# Designing an antibody Fv against an Mrr domain protein

## The target and its site

The target is a bacterial protein containing a type IV restriction endonuclease Mrr domain. The binder is an antibody Fv, with a heavy chain (HC) and a light chain (LC).

Target sequence: MTMKGKALLRQAGFEIFDKSEGVEHRYWKERIANFYRGKGFKVIVEEPVNGYADIVVENKGKRIAVEIETGNSDALANIRKDIKAGFHTILSVSTNGAVLDKIKHQVKDDYLDRDERIKLLLAQDFDI

Starting design: VH: EVQLEQSGAELMKPGASVKISCKATGYSFTFYSIEWIKQRPGHSLEWIGEIDLINGKLYYNEKVKGKVTFTADASSNTAYMQLSSLTSEDSAVYYCAREYFLIDYWGQGTTLTVSS VL: DIELTQSPATLSVTPGDSVSLSCRASQSIVKQLHWYQQKSHESPRLLIKYANELESGIPSRFSGSGSGTDFTLSINSVETEDFGVYFCQQSSDYPETFGGGTKLDIK

Predicted starting complex, target first:
Amino acid sequence: MTMKGKALLRQAGFEIFDKSEGVEHRYWKERIANFYRGKGFKVIVEEPVNGYADIVVENKGKRIAVEIETGNSDALANIRKDIKAGFHTILSVSTNGAVLDKIKHQVKDDYLDRDERIKLLLAQDFDI
Amino acid sequence: EVQLEQSGAELMKPGASVKISCKATGYSFTFYSIEWIKQRPGHSLEWIGEIDLINGKLYYNEKVKGKVTFTADASSNTAYMQLSSLTSEDSAVYYCAREYFLIDYWGQGTTLTVSS
Amino acid sequence: DIELTQSPATLSVTPGDSVSLSCRASQSIVKQLHWYQQKSHESPRLLIKYANELESGIPSRFSGSGSGTDFTLSINSVETEDFGVYFCQQSSDYPETFGGGTKLDIK
Repeated sequence: MTMKGKALLRQAGFEIFDKSEGVEHRYWKERIANFYRGKGFKVIVEEPVNGYADIVVENKGKRIAVEIETGNSDALANIRKDIKAGFHTILSVSTNGAVLDKIKHQVKDDYLDRDERIKLLLAQDFDI
Repeated sequence: EVQLEQSGAELMKPGASVKISCKATGYSFTFYSIEWIKQRPGHSLEWIGEIDLINGKLYYNEKVKGKVTFTADASSNTAYMQLSSLTSEDSAVYYCAREYFLIDYWGQGTTLTVSS
Repeated sequence: DIELTQSPATLSVTPGDSVSLSCRASQSIVKQLHWYQQKSHESPRLLIKYANELESGIPSRFSGSGSGTDFTLSINSVETEDFGVYFCQQSSDYPETFGGGTKLDIK
């Protein structure tokens, strides 16, 4: 999240005290969680200190891990962690096209591009 | 273009078994579920169940327990539904459908007629 | 099991009329409600997903509304190609269930 992005959130009244999570990451985490809640999915939003997926979405006993990627974390490590945790599917949601392209190459280079559990998305694919 | 092509119409006698196929093209077969739906003339749609190709699990409507078996062959992108011990109540159009938390594409249907 | 009750069972209209079709769930499904159109001798086609989201390629004269237990499919200015049967379907719980359908006849 740029300095301009932090300023915009402060203008909207958001508190920015969580040094372990960037404001862009928290912004999209809350918006995507609300997107799924609005449809009737069971949604758990995790705090960054827990080491869990950013969002867990559940419907009919199938759990989806949602990882929000701003480019400041190891996206492959997040994907591997969620595979180990046994999620039904893993959504790697990039907040911009450059991050998405980087993750696409990383997933292909690590031979994860053929894993049916992994879906690579852009945040604007969530009709917010 | 997503397509689900089902096998042709079947005319069967009571007590027999039948296997209906559903071949998927235009998408990654194992990234979705295949659901099976029954429609008898003059009746609504009835969910038979689901083969989830992502996790390999099968989900059957309790009403069809013991009558229906789902299988799939990832190498040919084909799902199958087998109906056993056929009766006239099994006469219907059977659809396969692609599903990821909702059904978005349907096969053309397979008409099954069970008569003596 | 979650029951879906559709009304009316049949609706006869003249092209150009606007109509609303009802679907009621036996318990809250929030927005886990989808609408399908089935024309004569065809398989169903997805129209509306999650109560109010228009599927890509579906004409904008179709719209959906509702949340919880009461849902409506609206068709603004019905065209001759719109006649057929409309089904609602819930994806909240197993077993998935369908409504009984509403037949839209063109006068």

The site spans a helix end and loop (Arg37 to Phe41), a turn between strands (Asn59 to Ile64), the stretch from Gly86 to Thr89, and a loop from Asp115 to Arg117. It is rich in basic side chains, notably Lys39, Lys60 and Lys62.

Binder residues always carry HC or LC; all others belong to the target. Numbering is sequential along each chain, not by an antibody scheme. Every structure and change in binding here is predicted, not measured. Each step makes two substitutions in the working design, the best so far.

## Step 1: HC I54V and LC Y94D

On this prediction, HC I54V with LC Y94D would make binding about the same. In CDR-H2, the smaller valine keeps contact with His88 but loses Thr89. In CDR-L3, the tyrosine rested against Lys60 and hydrogen-bonded to Lys62, whereas aspartate forms a salt bridge with Lys60. CDR-H1 also gains hydrogen bonds to Glu116. Gains and losses seem to cancel, and the starting design stays.

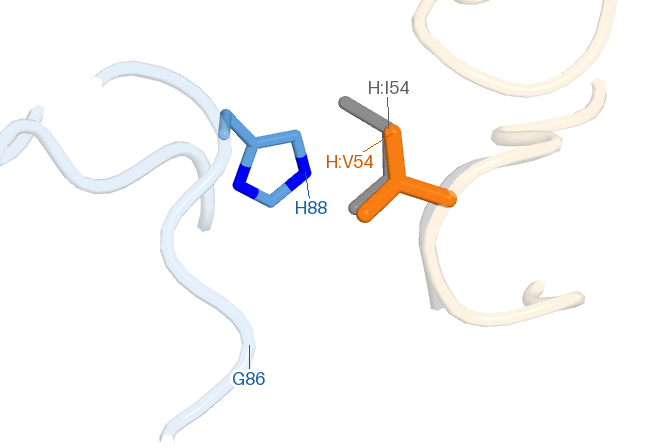
HC I54V near Gly86 and His88, with the old binder laid onto the new pose; in close-ups the old side chain is gray, the new one orange and target residues blue. In every panel, a dashed line is a polar contact in that particular model; the text goes by what most predictions agree on, which may be fewer bonds.

## Step 2: HC D52S and LC V30D

With HC D52S and LC V30D on the binder, predicted binding is down against the working design. HC Asp52, in CDR-H2, makes a salt bridge with Lys62 and a hydrogen bond to His88; neutral serine only grazes His88. In CDR-L1, aspartate lies against Gly40 as valine did. The lost charge pair is the likelier cause, and both substitutions are dropped.

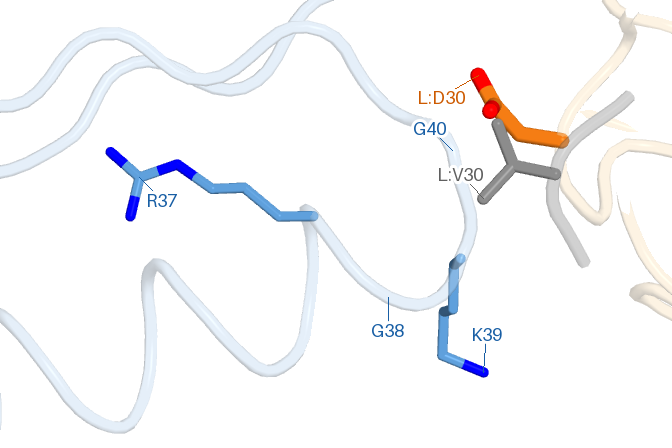
LC V30D beside Arg37, Gly38, Lys39 and Gly40.

## Step 3: HC D52N and HC F101N

Where HC D52N and HC F101N are made, the binder's computed affinity slips. Asparagine resembles aspartate but lacks its charge, and hardly engages Lys62 or His88. In CDR-H3, the HC Phe101 ring sat among Phe41, Asn59, Lys62 and Ile64. Its small polar replacement keeps Phe41 and makes a backbone hydrogen bond with Asn59, but loses the rest. Either change could explain the decline, and neither is kept.

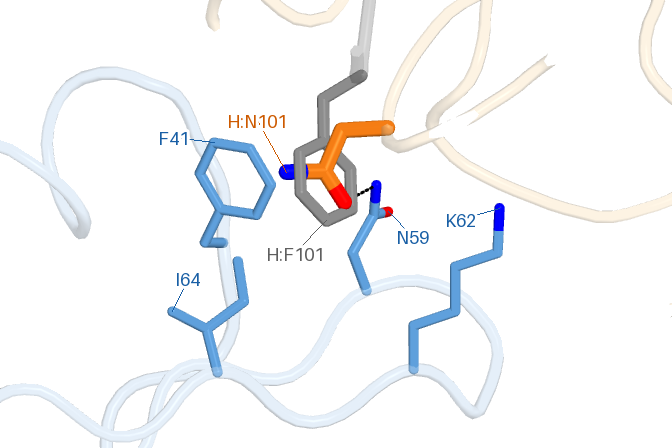
HC F101N among Phe41, Asn59, Lys62 and Ile64.

## Step 4: HC F101H and LC Y94Q

HC F101H with LC Y94Q is expected to lower affinity for the target. Histidine still touches Phe41 and Ile64 and hydrogen-bonds to Asn59, but loses Lys62. The LC glutamine stays against Lys60 without tyrosine's bond to Lys62. A polar ring may suit this partly hydrophobic patch less well than phenylalanine does. The working design stands.

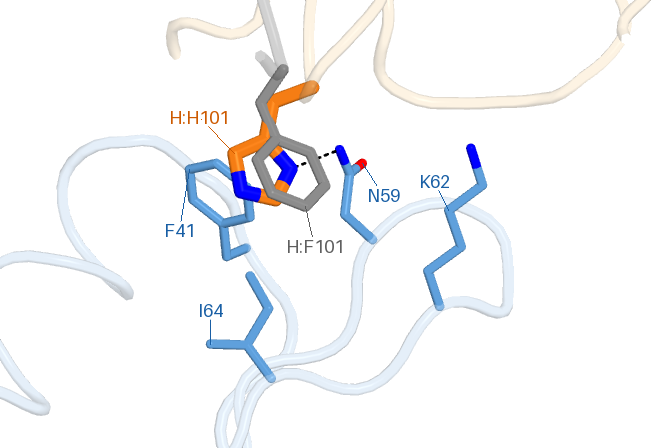
HC F101H with Phe41, Asn59, Lys62 and Ile64.

## Step 5: HC T30E and HC F31P

The thing to know about HC T30E with HC F31P is that the predicted interaction hardly changes. Both original CDR-H1 residues leaned on Glu116. The new glutamate finds no lasting partner, and proline meets Arg117 instead. HC Ser28 and HC Tyr32 now hydrogen-bond to Glu116, which may compensate. The pair is set aside.

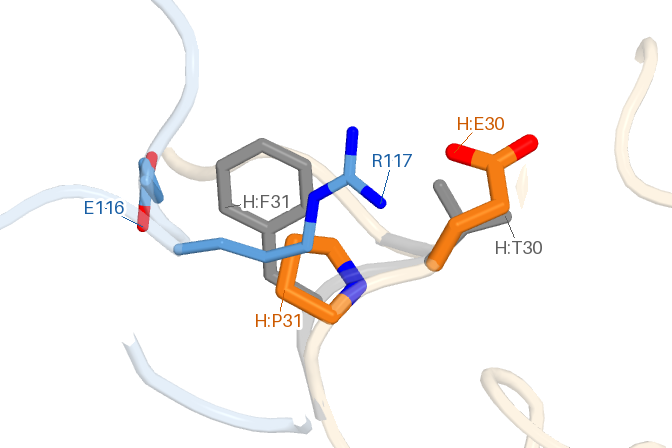
HC F31P and HC T30E near Glu116 and Arg117, with the old binder laid onto the new pose.

## Step 6: HC F31L and HC I54K

On this prediction, HC F31L and HC I54K would leave binding much as it is. Leucine contacts Arg117 where phenylalanine contacted Glu116. Lysine gives up Thr89 and lies along Gly86 and His88, with its positive charge near Arg117. Repulsion there may offset any benefit from the added reach. Neither substitution goes forward.

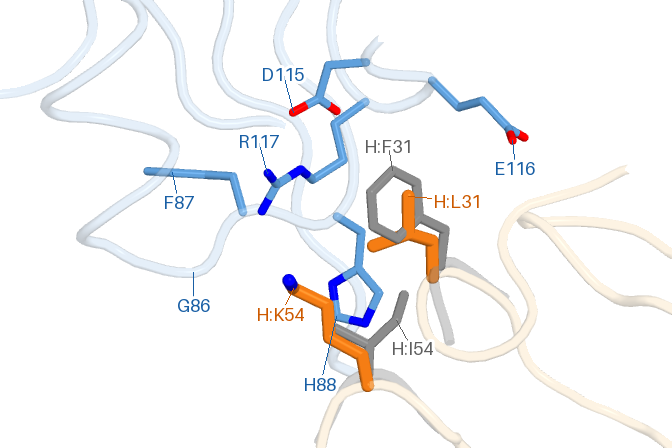
HC I54K and HC F31L near Gly86 to His88 and Asp115 to Arg117, with the old binder laid onto the new pose.

## Step 7: LC D93E and LC Y94N

With LC D93E and LC Y94N on the binder, modelled binding is flat. Glutamate, like the aspartate before it, only brushes Lys60. Asparagine keeps tyrosine's contact with Lys60 but not its hydrogen bond to Lys62, which suggests that this bond is dispensable. The working design is unchanged.

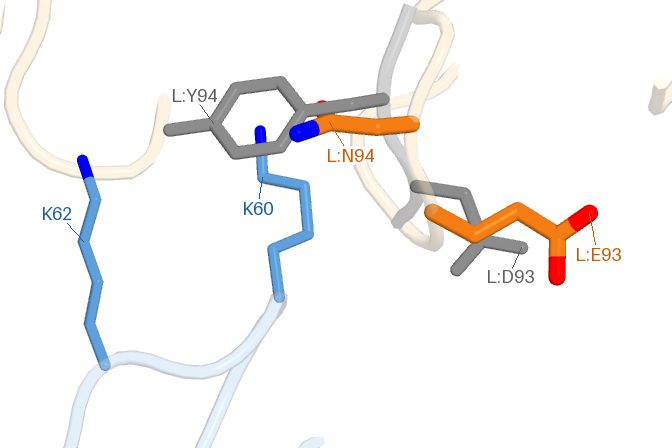
LC Y94N and LC D93E beside Lys60 and Lys62.

## Step 8: HC S33E and LC I29E

Where HC S33E and LC I29E are made, predicted affinity is roughly preserved. In CDR-H1, a serine at the fringe of Lys62 becomes a glutamate that forms a salt bridge with it. LC position 29, in CDR-L1, makes no stable contact either way. HC Glu50 and HC Asp52 already pair with Lys62, so another acid may add little. HC Phe101 also loses touch with that lysine. The pair is not kept.

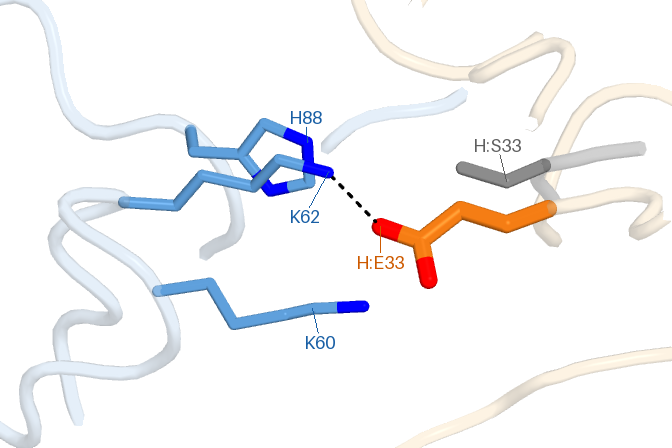
HC S33E near Lys60, Lys62 and His88.

## Step 9: HC I54V and LC Y94H

HC I54V with LC Y94H is expected to raise affinity for the target. Valine again keeps His88 and releases Thr89, while histidine rests against Lys60 without bonding to Lys62. HC Ser28 and HC Tyr32 gain hydrogen bonds to Glu116, and HC Phe31 reaches Arg117.

Step 1 had the same valine and the same shifts, so in this background the prediction prefers histidine to aspartate at LC position 94. The contacts do not explain why, since aspartate offered a salt bridge. Both substitutions enter the working design.

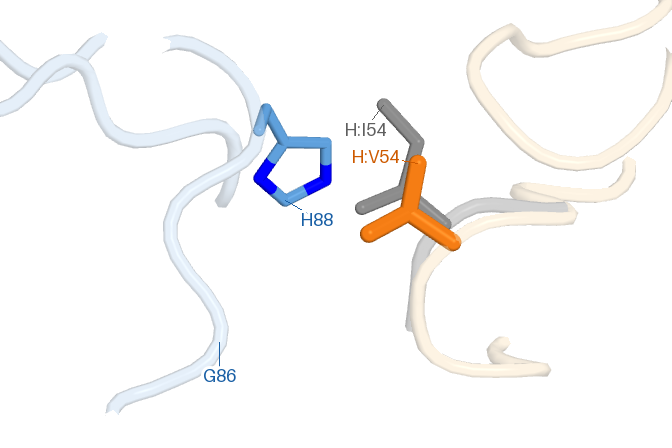
HC I54V beside Gly86 and His88, with the old binder laid onto the new pose.

## Step 10: HC V54F and LC L33V

The thing to know about HC V54F with LC L33V is that it leaves the computed interaction essentially alone. Valine touched only His88, while phenylalanine also spreads over Gly86, Phe87 and Arg117. LC position 33, in CDR-L1, has no regular target contact before or after. Covering more surface brings no evident gain here, and the step 9 design stays.

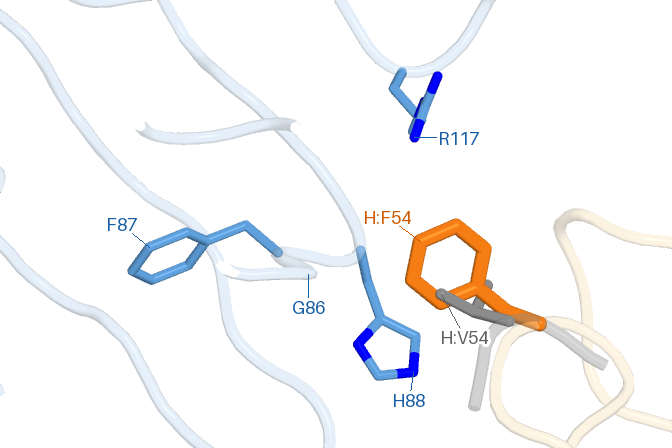
HC V54F against Gly86, Phe87, His88 and Arg117.

## Step 11: HC S28Y and HC N55Y

On this prediction, HC S28Y and HC N55Y would make binding weaker. In CDR-H1, tyrosine keeps the backbone hydrogen bond with Glu116 and reaches Arg114, but loses serine's side-chain bond. In CDR-H2, asparagine only skimmed Gly61 and His88; tyrosine lies against Gly86 and His88 and bonds to the Gly86 backbone. However, HC Asp52 loses its salt bridge with Lys62, perhaps disturbed by the nearby ring. Both substitutions are dropped.

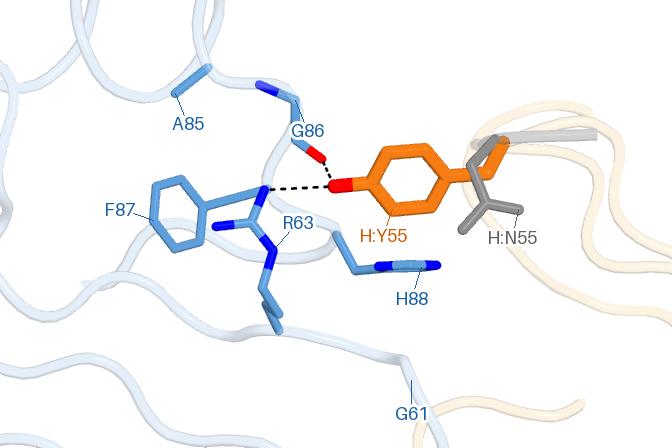
HC N55Y near Gly61, Arg63 and Ala85 to His88.

## Step 12: HC S28T and HC Y100L

With HC S28T and HC Y100L on the binder, predicted binding is up. Threonine retains a small hydroxyl side chain and serine's hydrogen bonding to Glu116. In CDR-H3, leucine gives up tyrosine's hydrogen bond to Thr89 and settles against Lys62 and His88. Next door, HC Phe101 regains Phe41 and adds Arg63. A snugger nonpolar fit is a plausible reason, though neither substitution is tested alone. Both join the working design.

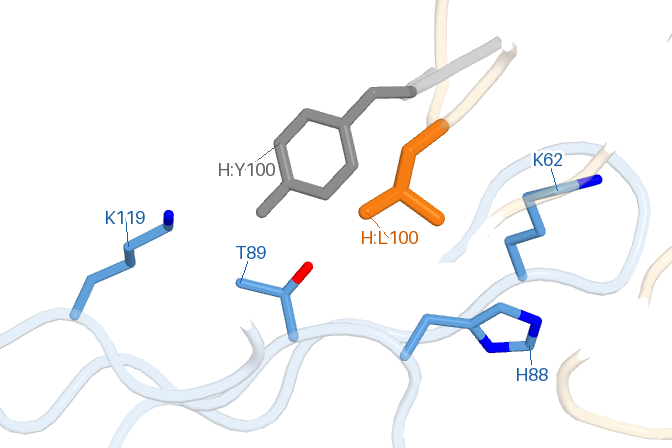
HC Y100L with Lys62, His88, Thr89 and Lys119.

## Step 13: HC F101G and LC E96Y

Where HC F101G and LC E96Y are made, computed affinity falls sharply. Glycine removes the ring that lay among Phe41, Lys62, Arg63, Ile64 and His88, leaving only glancing contact with Asn59 and Lys62. In CDR-L3, tyrosine still touches Lys60 but cannot reproduce glutamate's salt bridge. Both losses probably matter, and the step 12 design stays.

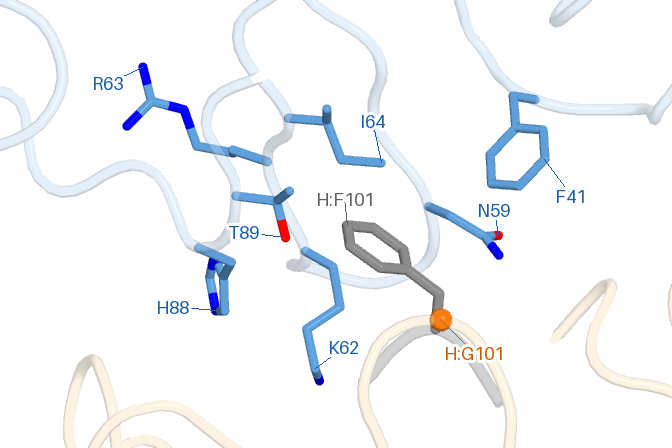
HC F101G amid Phe41, Asn59, Lys62 to Ile64, His88 and Thr89.

## Step 14: HC F31V and HC V54N

HC F31V with HC V54N is expected to leave affinity about intact. Valine meets Glu116 and Arg117 where phenylalanine met Asp115 and Arg117. Asparagine takes over the contact with His88. Both positions again appear tolerant, and the pair is not adopted.

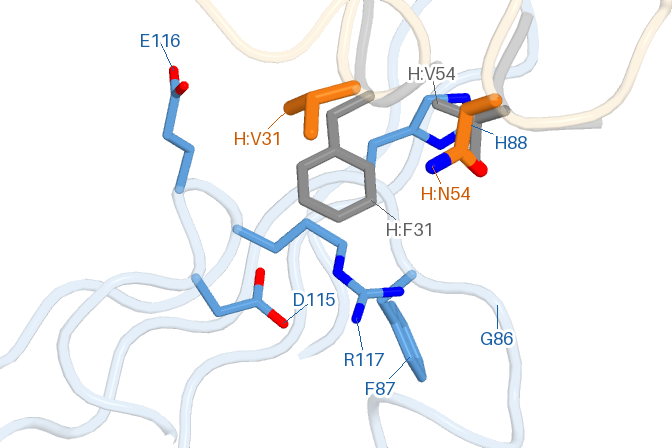
HC F31V and HC V54N near Gly86 to His88 and Asp115 to Arg117.

## The resulting design

The best design is that of step 12, carrying HC S28T, HC I54V, HC Y100L and LC Y94H. It is predicted to bind far better than the start, and its interface is modelled with confidence.

Final design: VH: EVQLEQSGAELMKPGASVKISCKATGYTFTFYSIEWIKQRPGHSLEWIGEIDLVNGKLYYNEKVKGKVTFTADASSNTAYMQLSSLTSEDSAVYYCARELFLIDYWGQGTTLTVSS VL: DIELTQSPATLSVTPGDSVSLSCRASQSIVKQLHWYQQKSHESPRLLIKYANELESGIPSRFSGSGSGTDFTLSINSVETEDFGVYFCQQSSDHPETFGGGTKLDIK

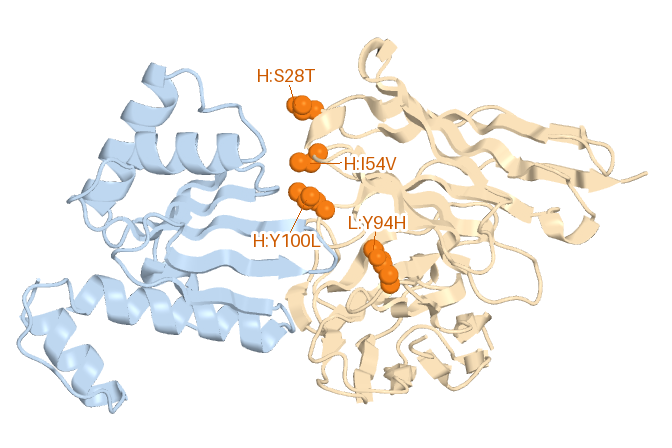
The final complex, with the target pale blue, the binder pale orange and side chains that differ from the start as orange spheres.

## What this target wants

The predictions favor acids facing the target's lysines: HC Glu50, HC Asp52 and HC Glu99 at Lys62, LC Glu96 at Lys60, and LC Glu53 at Lys39. The case is clearest for HC Asp52, since every variant that loses its salt bridge fares worse.

They also favor a nonpolar CDR-H3 tip, with HC Leu100 against Lys62 and His88 and HC Phe101 reaching Phe41 and Ile64. At the edges, the best design has a small hydroxyl side chain at HC 28 for Glu116 and histidine at LC 94 against Lys60. HC positions 31 and 54 accept varied side chains.

All substitutions come in pairs, so individual blame is inferred. Still, the predictions argue against neutralizing HC Asp52, making HC 101 small or polar, or adding bulky rings at HC 28 and 55 together. Extra salt bridges and wider contact do not by themselves promise better predicted binding.